Researcher: One glutamate stands out in this site. It lies in a strand of the target, and the starting binder, a nanobody, meets it with an asparagine, a threonine and a phenylalanine. The target is a PaaI family thioesterase from Coriobacteriia. Numbering runs sequentially along each chain.

Target sequence: MREDATLEEVQKKFANDHFASDVVGVRIVEASKGHAICELDVEDRLRNEKGGIMGGAIFTLADFAIVAASAIGQEASVSVNINIEFMSATKGDKLIAEASVDKEGRHLAFYNCFVKDSLGRPIARVTATVMHVA

Starting binder sequence: QVQLQESGGGLVQSGGSLRLSCAASRNNVKFNLMGWYRQAPGNQRELVASINKLGYPSYVDSVKGRFTISRDIAENTVYLQMNSLNPEDTAVYYCKGTASEGFEFYIYWGKGTQVTVSS

Predicted complex (target, then binder):
């Protein structure tokens, strides 16, 4: 994706990720090279049998933010490793993820992503290693 | 926790230049992104330029080649050099920063600085 891609171009590209965009419902609200913010509305269909938000939905939110941030300025990238730690239950009506690059090499990039809810609760912390393929 | 303070706005004639500065109230905050937004009356606030944690800048098409974003990590300050200004650049310019502390992240906005470009 070109280095100077606009938010609208990023949103259009990643609307074709139908699992994240349509099934889970993740939205990209900011995106630039090495940085993205994504949001996910809390809905009952995302809850597990205990009433908590399914960990896979939180993971998808964070992964989508990392993918959006890391695709800008790269021809192709794949995630090699993603680690997620769930810290608190979600109580707000929205989840918000911020992905930020910590280091960029020729072949590997390293990302952090933090997830909070709309009440400011720290929901998850994420680290990722991304490989640039091409 | 952190306050962002813009400065450097003002009145300038078309074709002129201005340099905006945005200083954070603390030097020990690491911003994941710092950037400039602008809002003209009756319009939505729009991105102008941003610079990420590693120093990579990003610009909207309307300002490419005329504006330059930069940062001073030691002073925790972001700058916007605005050259070849035209009346369409007239707006309130807002500084924005996103930062992580502990296991949380925060979004900060400045109060804005007026830029007015006369014909």
């Amino acid at each position: 994706m070109r280095e100077d891609a606009t938010l609208e171009e990023v949103q259009k590209k990643f609307a074709n990720d139908h699992f994240a965009s349509d099934v889970v419902g993740v939205r990209i609200v900011e995106a630039s090279k090495g940085h993205a913010i994504c949001e996910l509305d809390v809905e009952d269909r995302l809850r597990n049998e205990k009433g908590g938000i399914m960990g896979g939905a939180i993971f998808t939110l964070a992964d989508f933010a990392i993918v959006a941030a890391s695709a800008i300025g790269q021809e192709a990238s794949v995630s090699v490793n993603i680690n997620i730690e769930f810290m608190s239950a979600t109580k707000g009506d929205k989840l918000i993820a911020e992905a930020s690059v910590d280091k960029e090499g020729r072949h590997l990039a390293f990302y952090n992503c933090f997830v909070k809810d709309s009440l400011g609760r720290p929901i998850a912390r994420v680290t990722a290693t991304v490989m640039h393929v091409a | 926790q952190v306050q962002l303070q813009e400065s450097g706005g003002g009145l300038v004639q078309s074709g002129g230049s201005l340099r905006l500065s945005c200083a954070a109230s603390r030097n020990n905050v690491k911003f994941n992104l710092m950037g400039w937004y602008r809002q003209a009356p009756g319009n939505q606030r729009e991105l102008v330029a941003s610079i990420n944690k590693l120093g990579y800048p990003s610009y909207v098409d309307s300002v490419k080649g005329r504006f330059t974003i930069s940062r001073d990590i030691a002073e925790n300050t972001v700058y916007l050099q605005m050259n070849s200004l035209n009346p369409e650049d007239t707006a309130v310019y807002y500084c924005k920063g996103t930062a992580s502390e502990g296991f949380e992240f925060y979004i900060y906005w400045g109060k804005g600085t007026q830029v007015t470009v006369s014909s």

What holds the two together?

Modeller: That glutamate is the target's Glu98. The binder's Asn32 (CDR1) and Thr98 (CDR3) hydrogen-bond to it, while Phe105 (CDR3) packs across Ile96, Ala97, Glu98, Phe114 and Lys116. In CDR2, Leu54 covers Val101 to Glu104, and Lys53 forms a salt bridge with Asp102. Structures and binding changes alike come from a computational model judging predicted interfaces, not from measurement.

Researcher: Start with CDR1 and CDR3. Could Leu33Lys with Glu104Tyr weaken the interaction with the target?

Modeller: Yes, it is predicted to weaken it greatly, so the template stays. Leu33 packs on the target's His35. Lys33 keeps that contact and adds a salt bridge with Glu30 and a hydrogen bond to Ser32, while residue 104 stays on Pro122 as tyrosine. The contacts don't explain the loss.

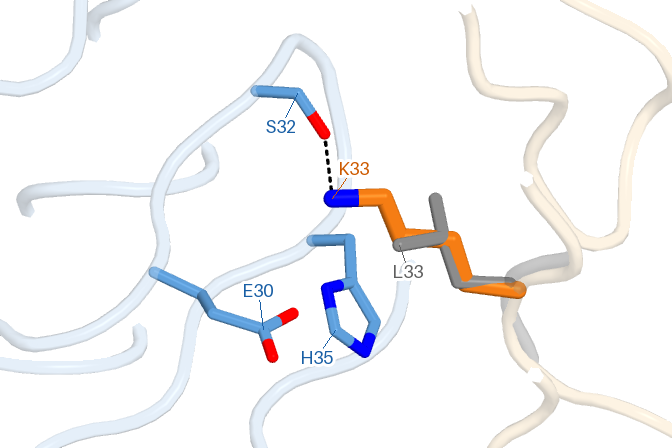
Close-up of Leu33Lys, old side chain gray and new one orange, with the target's Glu30, Ser32 and His35 in blue. Each close-up shows one of several predicted models, with close polar atoms joined by dashes; the text follows the consensus of the predictions, so the two can differ.

Researcher: Next, one substitution in each CDR: Asn32Thr, Asn52Gly and Ser100Phe. Is this variant predicted to bind more tightly or more loosely than the template?

Modeller: Neither; predicted binding is about level, and the template is kept. Thr32 and Gly52 lose the hydrogen bonds that the asparagines make to Glu98 and to the backbone of the target's Lys33. Phe100 moves from Phe114 to Glu98 and Ser100 of the target. The pose shifts, and the binder's Tyr37 gains a hydrogen bond to Glu30, which may offset some of the losses.

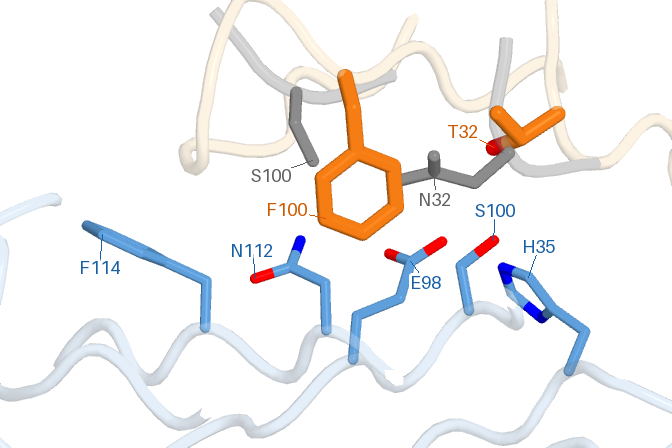
Close-up of Ser100Phe and Asn32Thr, with the target's His35, Glu98, Ser100 and Phe114 among the residues drawn.

Researcher: Would you keep or drop the CDR3 variant Phe103Tyr, Phe105Met and Tyr106Leu?

Modeller: Drop it; predicted binding suffers. Tyr103 still packs on Met87 and Arg125, and residue 106 has little contact either way. Met105 keeps its backbone hydrogen bond to Lys116 but no longer packs on Ala97 or Phe114. Losing the flat aromatic ring at 105 may contribute, though three substitutions came together.

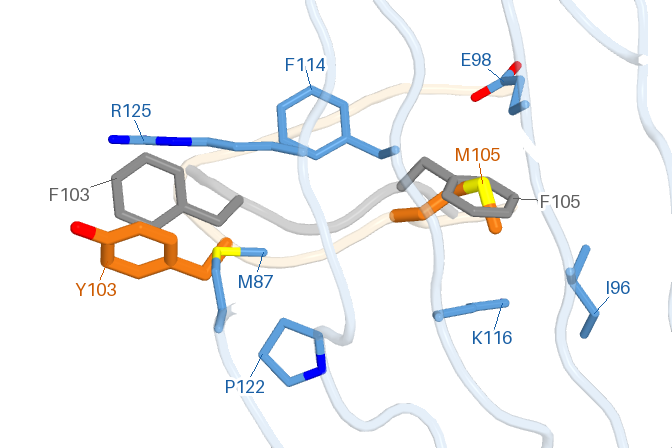
Close-up of Phe105Met and Phe103Tyr, with target residues including Met87, Ile96, Phe114, Lys116 and Arg125.

Researcher: Assume Asn32Pro alone is introduced in CDR1. Is binding predicted to drop?

Modeller: Yes, and by a wide margin; the template is unchanged. Asn32 hydrogen-bonds to Glu98 and packs on Glu98 and Ser100, but with Pro32 the model can't place the binder with confidence. Proline's rigidity may disturb the loop, since the threonine variant also gave up this hydrogen bond without a net loss.

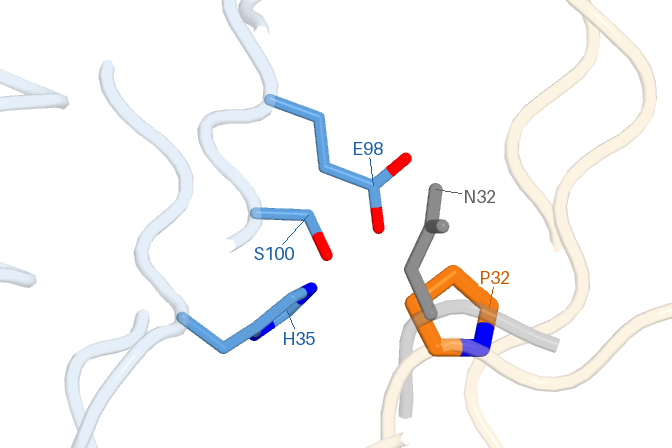
Close-up of Asn32Pro, with the target's His35, Glu98 and Ser100.

Researcher: Could Ser100Pro with Phe103Gly, both in CDR3, weaken the interaction?

Modeller: Yes, it is predicted to weaken it, so neither carries forward. Pro100 still packs on Phe114, as Ser100 does. Gly103 only grazes Met87, Phe114 and Pro122, where Phe103 packs firmly on Met87 and Arg125. The missing aromatic side chain is the likelier cause, but the pair doesn't isolate it.

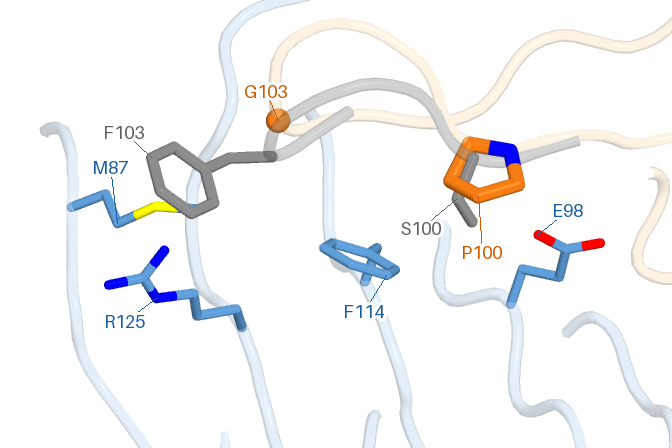
Close-up of Phe103Gly and Ser100Pro, with the target's Met87, Glu98, Phe114 and Arg125.

Researcher: In CDR2, does the Ser50Ala and Leu54Ala variant bind more tightly or more loosely than the template?

Modeller: Far more loosely, by prediction, so the template stands. Ser50 has only a faint contact with the target's Ser32 to lose. Leu54 packs on Val101, Asp102, Lys103 and Glu104, and Ala54 reaches none of them steadily. Alanine is probably too small to replace that greasy contact.

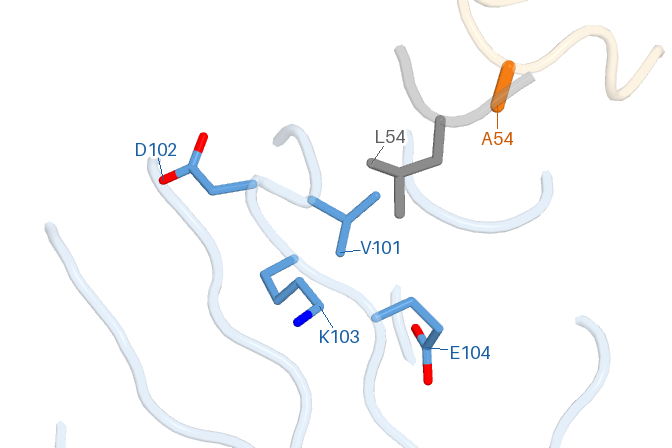
Close-up of Leu54Ala, with the target's Val101, Asp102, Lys103 and Glu104.

Researcher: Would you keep Asn52Lys with Tyr56Phe, also in CDR2?

Modeller: Drop it; predicted binding falls sharply. In the template, Asn52 hydrogen-bonds to the backbone of the target's Lys33 and Tyr56 packs on that same lysine. The variant has no dependable pose. A second positive charge beside the target's Lys33 may be unwelcome, though the effect of Tyr56Phe can't be separated.

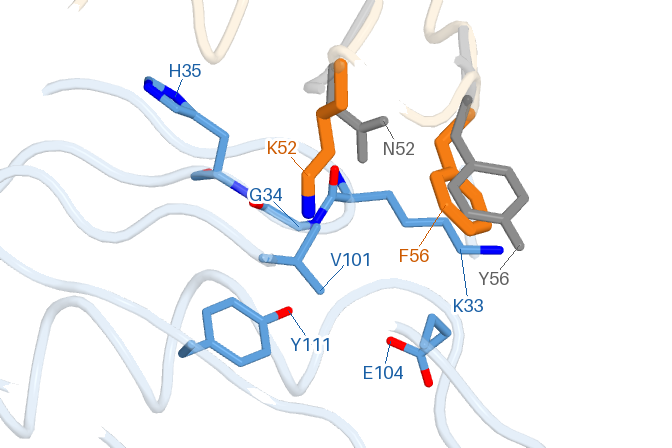
Asn52Lys and Tyr56Phe laid onto the earlier design's pose, with target residues including Lys33, Gly34, His35 and Val101.

Researcher: Assume Glu104Val is introduced by itself in CDR3. Is binding predicted to drop?

Modeller: No, it is predicted to rise plainly, and Val104 joins the template. Both side chains pack on the target's Pro122. A compact, uncharged side chain probably suits proline better than a charged one, and here the substitution stands alone, so the predicted gain belongs to it.

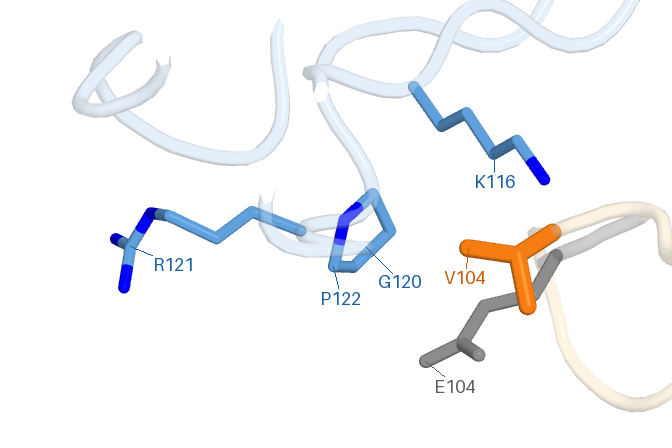
Close-up of Glu104Val, with the target's Lys116, Gly120, Arg121 and Pro122.

Researcher: With Val104 in place, could Lys53Asn and Leu54Phe in CDR2 weaken the interaction?

Modeller: Unlikely; it is predicted to stay about level, so the template remains as it is. Asn53 loses the salt bridge with Asp102, and Phe54 keeps only Val101. The pose shifts: Lys96 gives up its salt bridge with Glu30, while Ser50 gains a hydrogen bond to Glu30 and Leu47 packs on the target's Leu7. These gains may balance the losses.

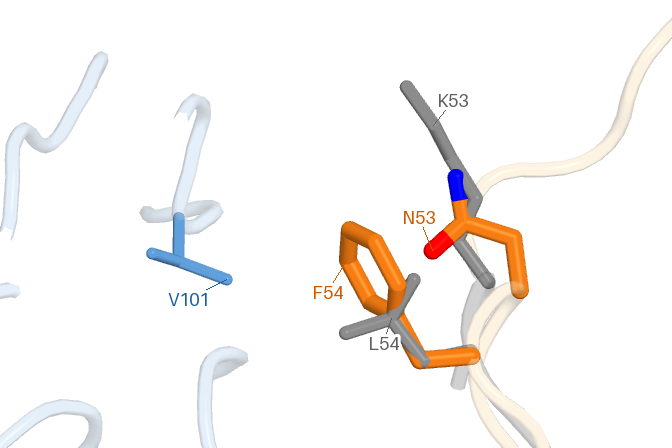
Leu54Phe and Lys53Asn, the old binder laid onto the new pose, with the target's Val101.

Researcher: And aromatic swaps in all three loops, Leu33Phe, Leu54Phe and Phe103Tyr: tighter or looser than the template?

Modeller: Much looser, by prediction; none is kept. Phe33 still packs on His35, Phe54 loses only Glu104, and Tyr103 even adds a hydrogen bond to Arg125. The contacts look nearly intact, so they don't account for the drop.

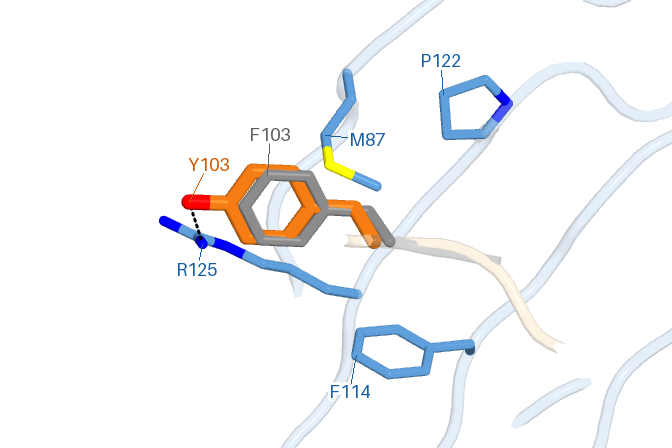
Close-up of Phe103Tyr, with the target's Met87, Phe114, Pro122 and Arg125.

Researcher: Would you keep Ser50Arg in CDR2 with Phe105Trp in CDR3?

Modeller: Drop it; binding is predicted to suffer badly. Ser50 lightly touches the target's Ser32, and Phe105 packs across five residues. With both replaced, no trustworthy pose emerges. Each new side chain is larger than the old one and may not fit, but the two can't be told apart.

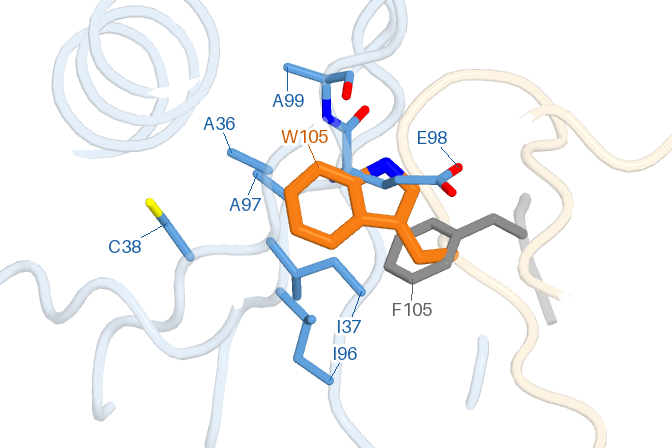
Phe105Trp laid onto the earlier design's pose, with target residues including Ile37, Ile96, Ala97 and Glu98.

Researcher: Assume Leu33His and Leu54Gly are introduced. Is binding predicted to drop?

Modeller: Yes, steeply, and the template holds. His33 keeps His35 and adds a hydrogen bond to the target's Ser32. Gly54 has no side chain to cover Val101 through Glu104, so lost nonpolar contact is again a likely cause, as with alanine.

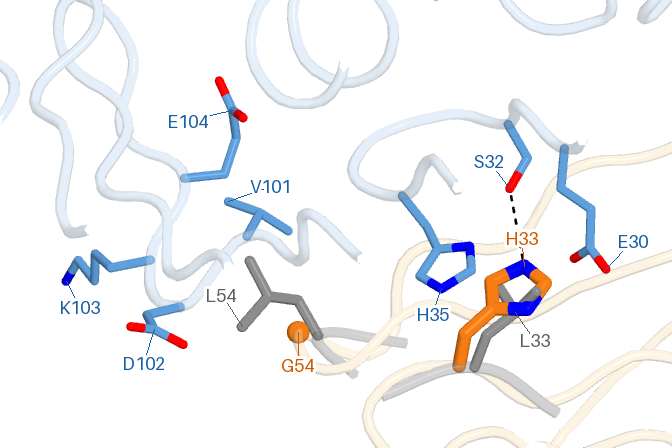
Close-up of Leu33His and Leu54Gly, with target residues including Ser32, His35, Val101 and Asp102.

Researcher: Could Lys96His with Ser100Pro, both in CDR3, weaken the interaction?

Modeller: Unlikely; the pair is predicted to strengthen it plainly, and both enter the template beside Val104. His96 lacks the salt bridge Lys96 makes with Glu30, and Pro100 only brushes Phe114. Yet the pose shifts: Leu33 now packs on Glu30, Ser50 hydrogen-bonds to it, and Leu47 packs on Leu7. Lys53 loses its salt bridge with Asp102. The new contacts may outweigh the lost ones, but neither substitution can claim the gain.

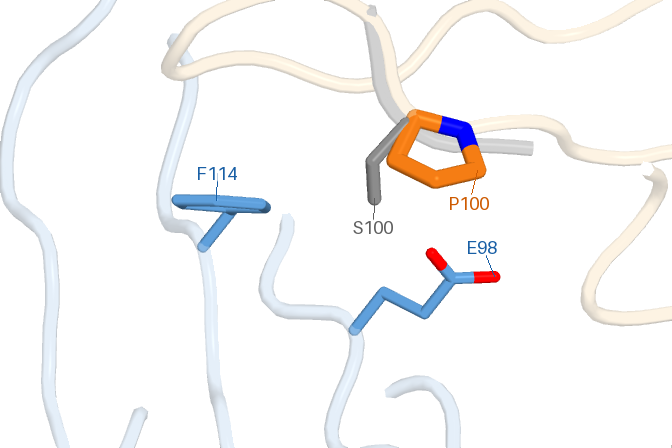
Close-up of Ser100Pro, with the target's Glu98 and Phe114.

Researcher: From this new template, does Tyr56His, Gly102Leu and Phe105Leu bind more tightly or more loosely?

Modeller: More loosely, by prediction, so it goes no further. His56 exchanges packing on the target's Glu3 for a hydrogen bond and stays on Lys33. Leu102 finds no steady contact. Leu105 keeps Glu98 and Lys116 but loses Ile96, Ala97 and Phe114. The smaller, non-aromatic side chain at 105 may be part of the cause.

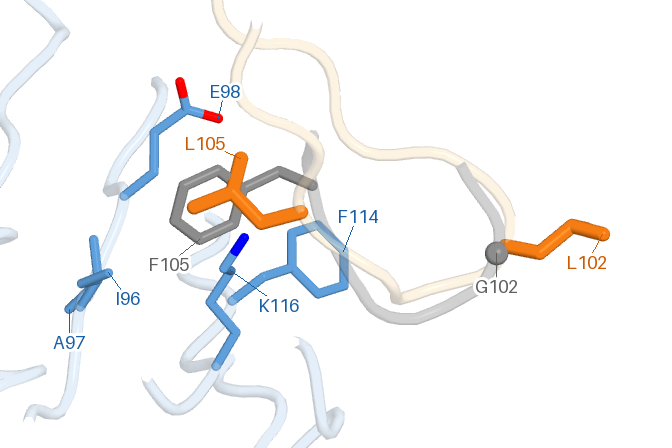
Close-up of Phe105Leu and Gly102Leu, with the target's Ile96, Ala97, Glu98, Phe114 and Lys116.

Researcher: Would you keep Asn52Tyr with Tyr56Glu in CDR2?

Modeller: Drop it; the predicted loss is large. In this template Asn52 hydrogen-bonds to Ser32 and to the backbone of the target's Lys33, and packs on His35. Tyr56 packs on Glu3 and Lys33. The variant can't be placed reliably. Tyrosine may be too bulky for position 52, and Glu56 would bring a negative charge near Glu3.

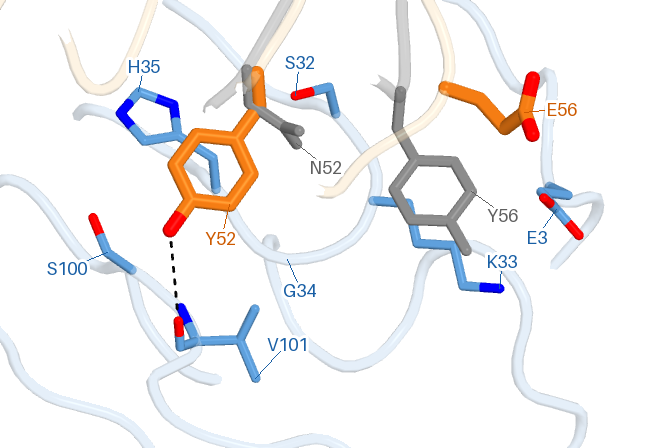
Close-up of Asn52Tyr and Tyr56Glu, with target residues including Glu3, Ser32, Lys33 and His35.

Researcher: Assume Tyr56Phe in CDR2 and Ile107Asp in CDR3 are introduced. Is binding predicted to drop?

Modeller: Yes, by a large amount; the template stays. Tyr56 packs on Glu3 and Lys33, and Ile107 on Lys116, but the variant yields no reliable pose. Asp107 replaces a nonpolar side chain with a charged one, which may hurt despite the positive lysine nearby. The share due to Phe56 is unknown.

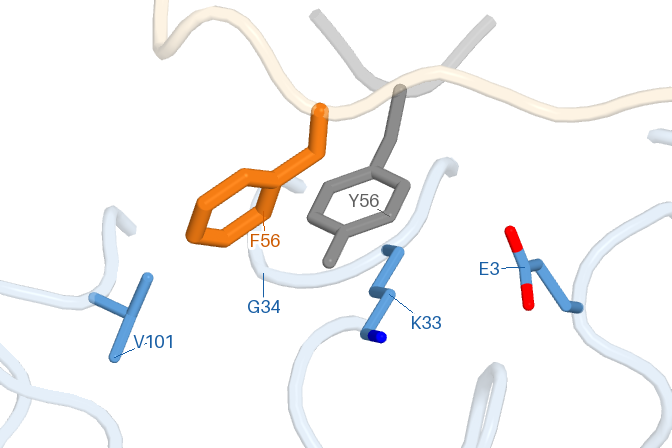
Close-up of Tyr56Phe, with the target's Glu3, Lys33, Gly34 and Val101.

Researcher: Could Asn28Asp and Leu33Ser in CDR1, with Val104Thr in CDR3, weaken the interaction?

Modeller: Unlikely; binding is predicted to improve plainly, and all three join the template. Residue 28 has no steady contact before or after. Ser33 stays on His35 and trades packing on Glu30 for a hydrogen bond to it. Thr104 still packs on Pro122. Tyr37 also gains a hydrogen bond to Glu30, and Lys53 one to the backbone of Val101. The added polar contacts may help, but the credit is shared.

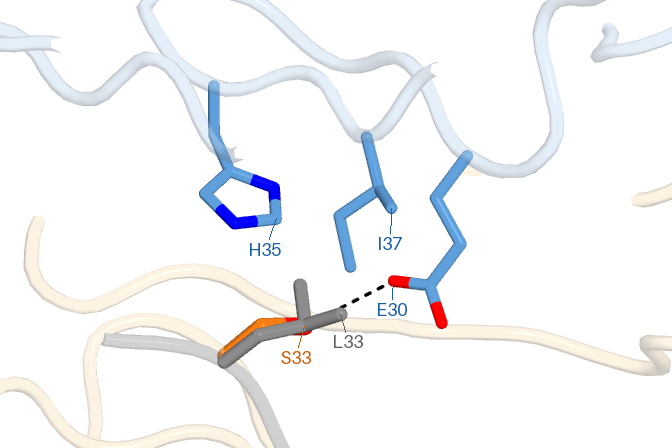
Close-up of Leu33Ser, with the target's Glu30, His35 and Ile37.

Researcher: Now Ser33Lys in CDR1 with Lys53Arg in CDR2: tighter or looser than this template?

Modeller: Far looser, by prediction, so both are left out. Lys33 forms a salt bridge with Glu30 and keeps His35. Arg53 only skims the target where Lys53 hydrogen-bonds to Ser100 and to the backbone of Val101. The pose shifts, and Tyr37 and Asn52 lose hydrogen bonds to Glu30 and Ser32. Those losses probably outweigh one salt bridge.

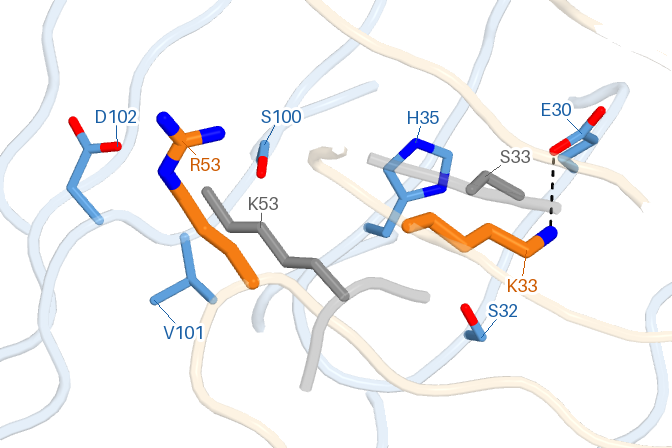
Close-up of Ser33Lys and Lys53Arg, with target residues including Glu30, His35, Ser100 and Val101.

Researcher: Which design comes out best overall?

Modeller: The template with Asp28, Ser33, His96, Pro100 and Thr104, predicted to bind far better than the start.

Best design sequence: QVQLQESGGGLVQSGGSLRLSCAASRNDVKFNSMGWYRQAPGNQRELVASINKLGYPSYVDSVKGRFTISRDIAENTVYLQMNSLNPEDTAVYYCHGTAPEGFTFYIYWGKGTQVTVSS

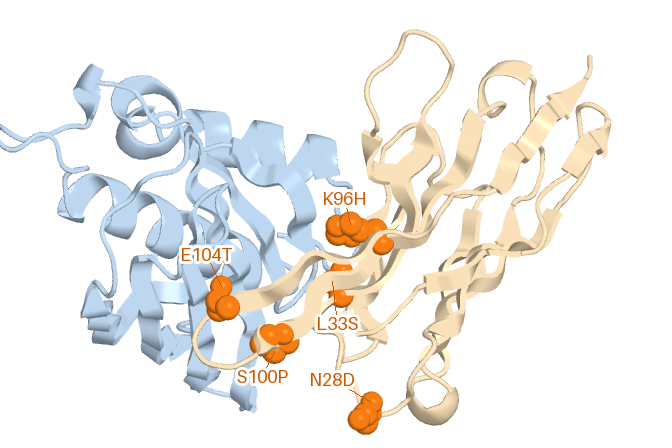
The whole final complex, target pale blue and binder pale orange, with side chains that differ from the start as orange spheres.

Researcher: So what does this target want from a binder?

Modeller: The predictions favor a nonpolar core with small polar groups around it. Phenylalanine at 105 is the anchor over Ile96, Ala97, Glu98, Phe114 and Lys116; methionine, leucine and tryptophan all accompany losses, though never alone. Phe103 likewise looks worth keeping on Met87 and Arg125. Position 54 wants nonpolar bulk near Val101: alanine and glycine come with large losses, while phenylalanine is level in one combination and far worse in another.

Around the target's Glu30 and His35, serine at 33 belongs to the best design, whereas lysine there twice accompanies a large loss despite its salt bridge. A new charge pair is therefore no guarantee. Asn32 serves Glu98, and proline there is predicted to be badly harmful on its own. Asn52 and Tyr56 are best left alone beside the target's Lys33, though glycine at 52 is tolerated in one shifted pose. Against Pro122, a small uncharged residue at 104 is favored over glutamate, most clearly valine, with threonine in the best design. His96 and Pro100 are favored as a pair; their separate effects remain open.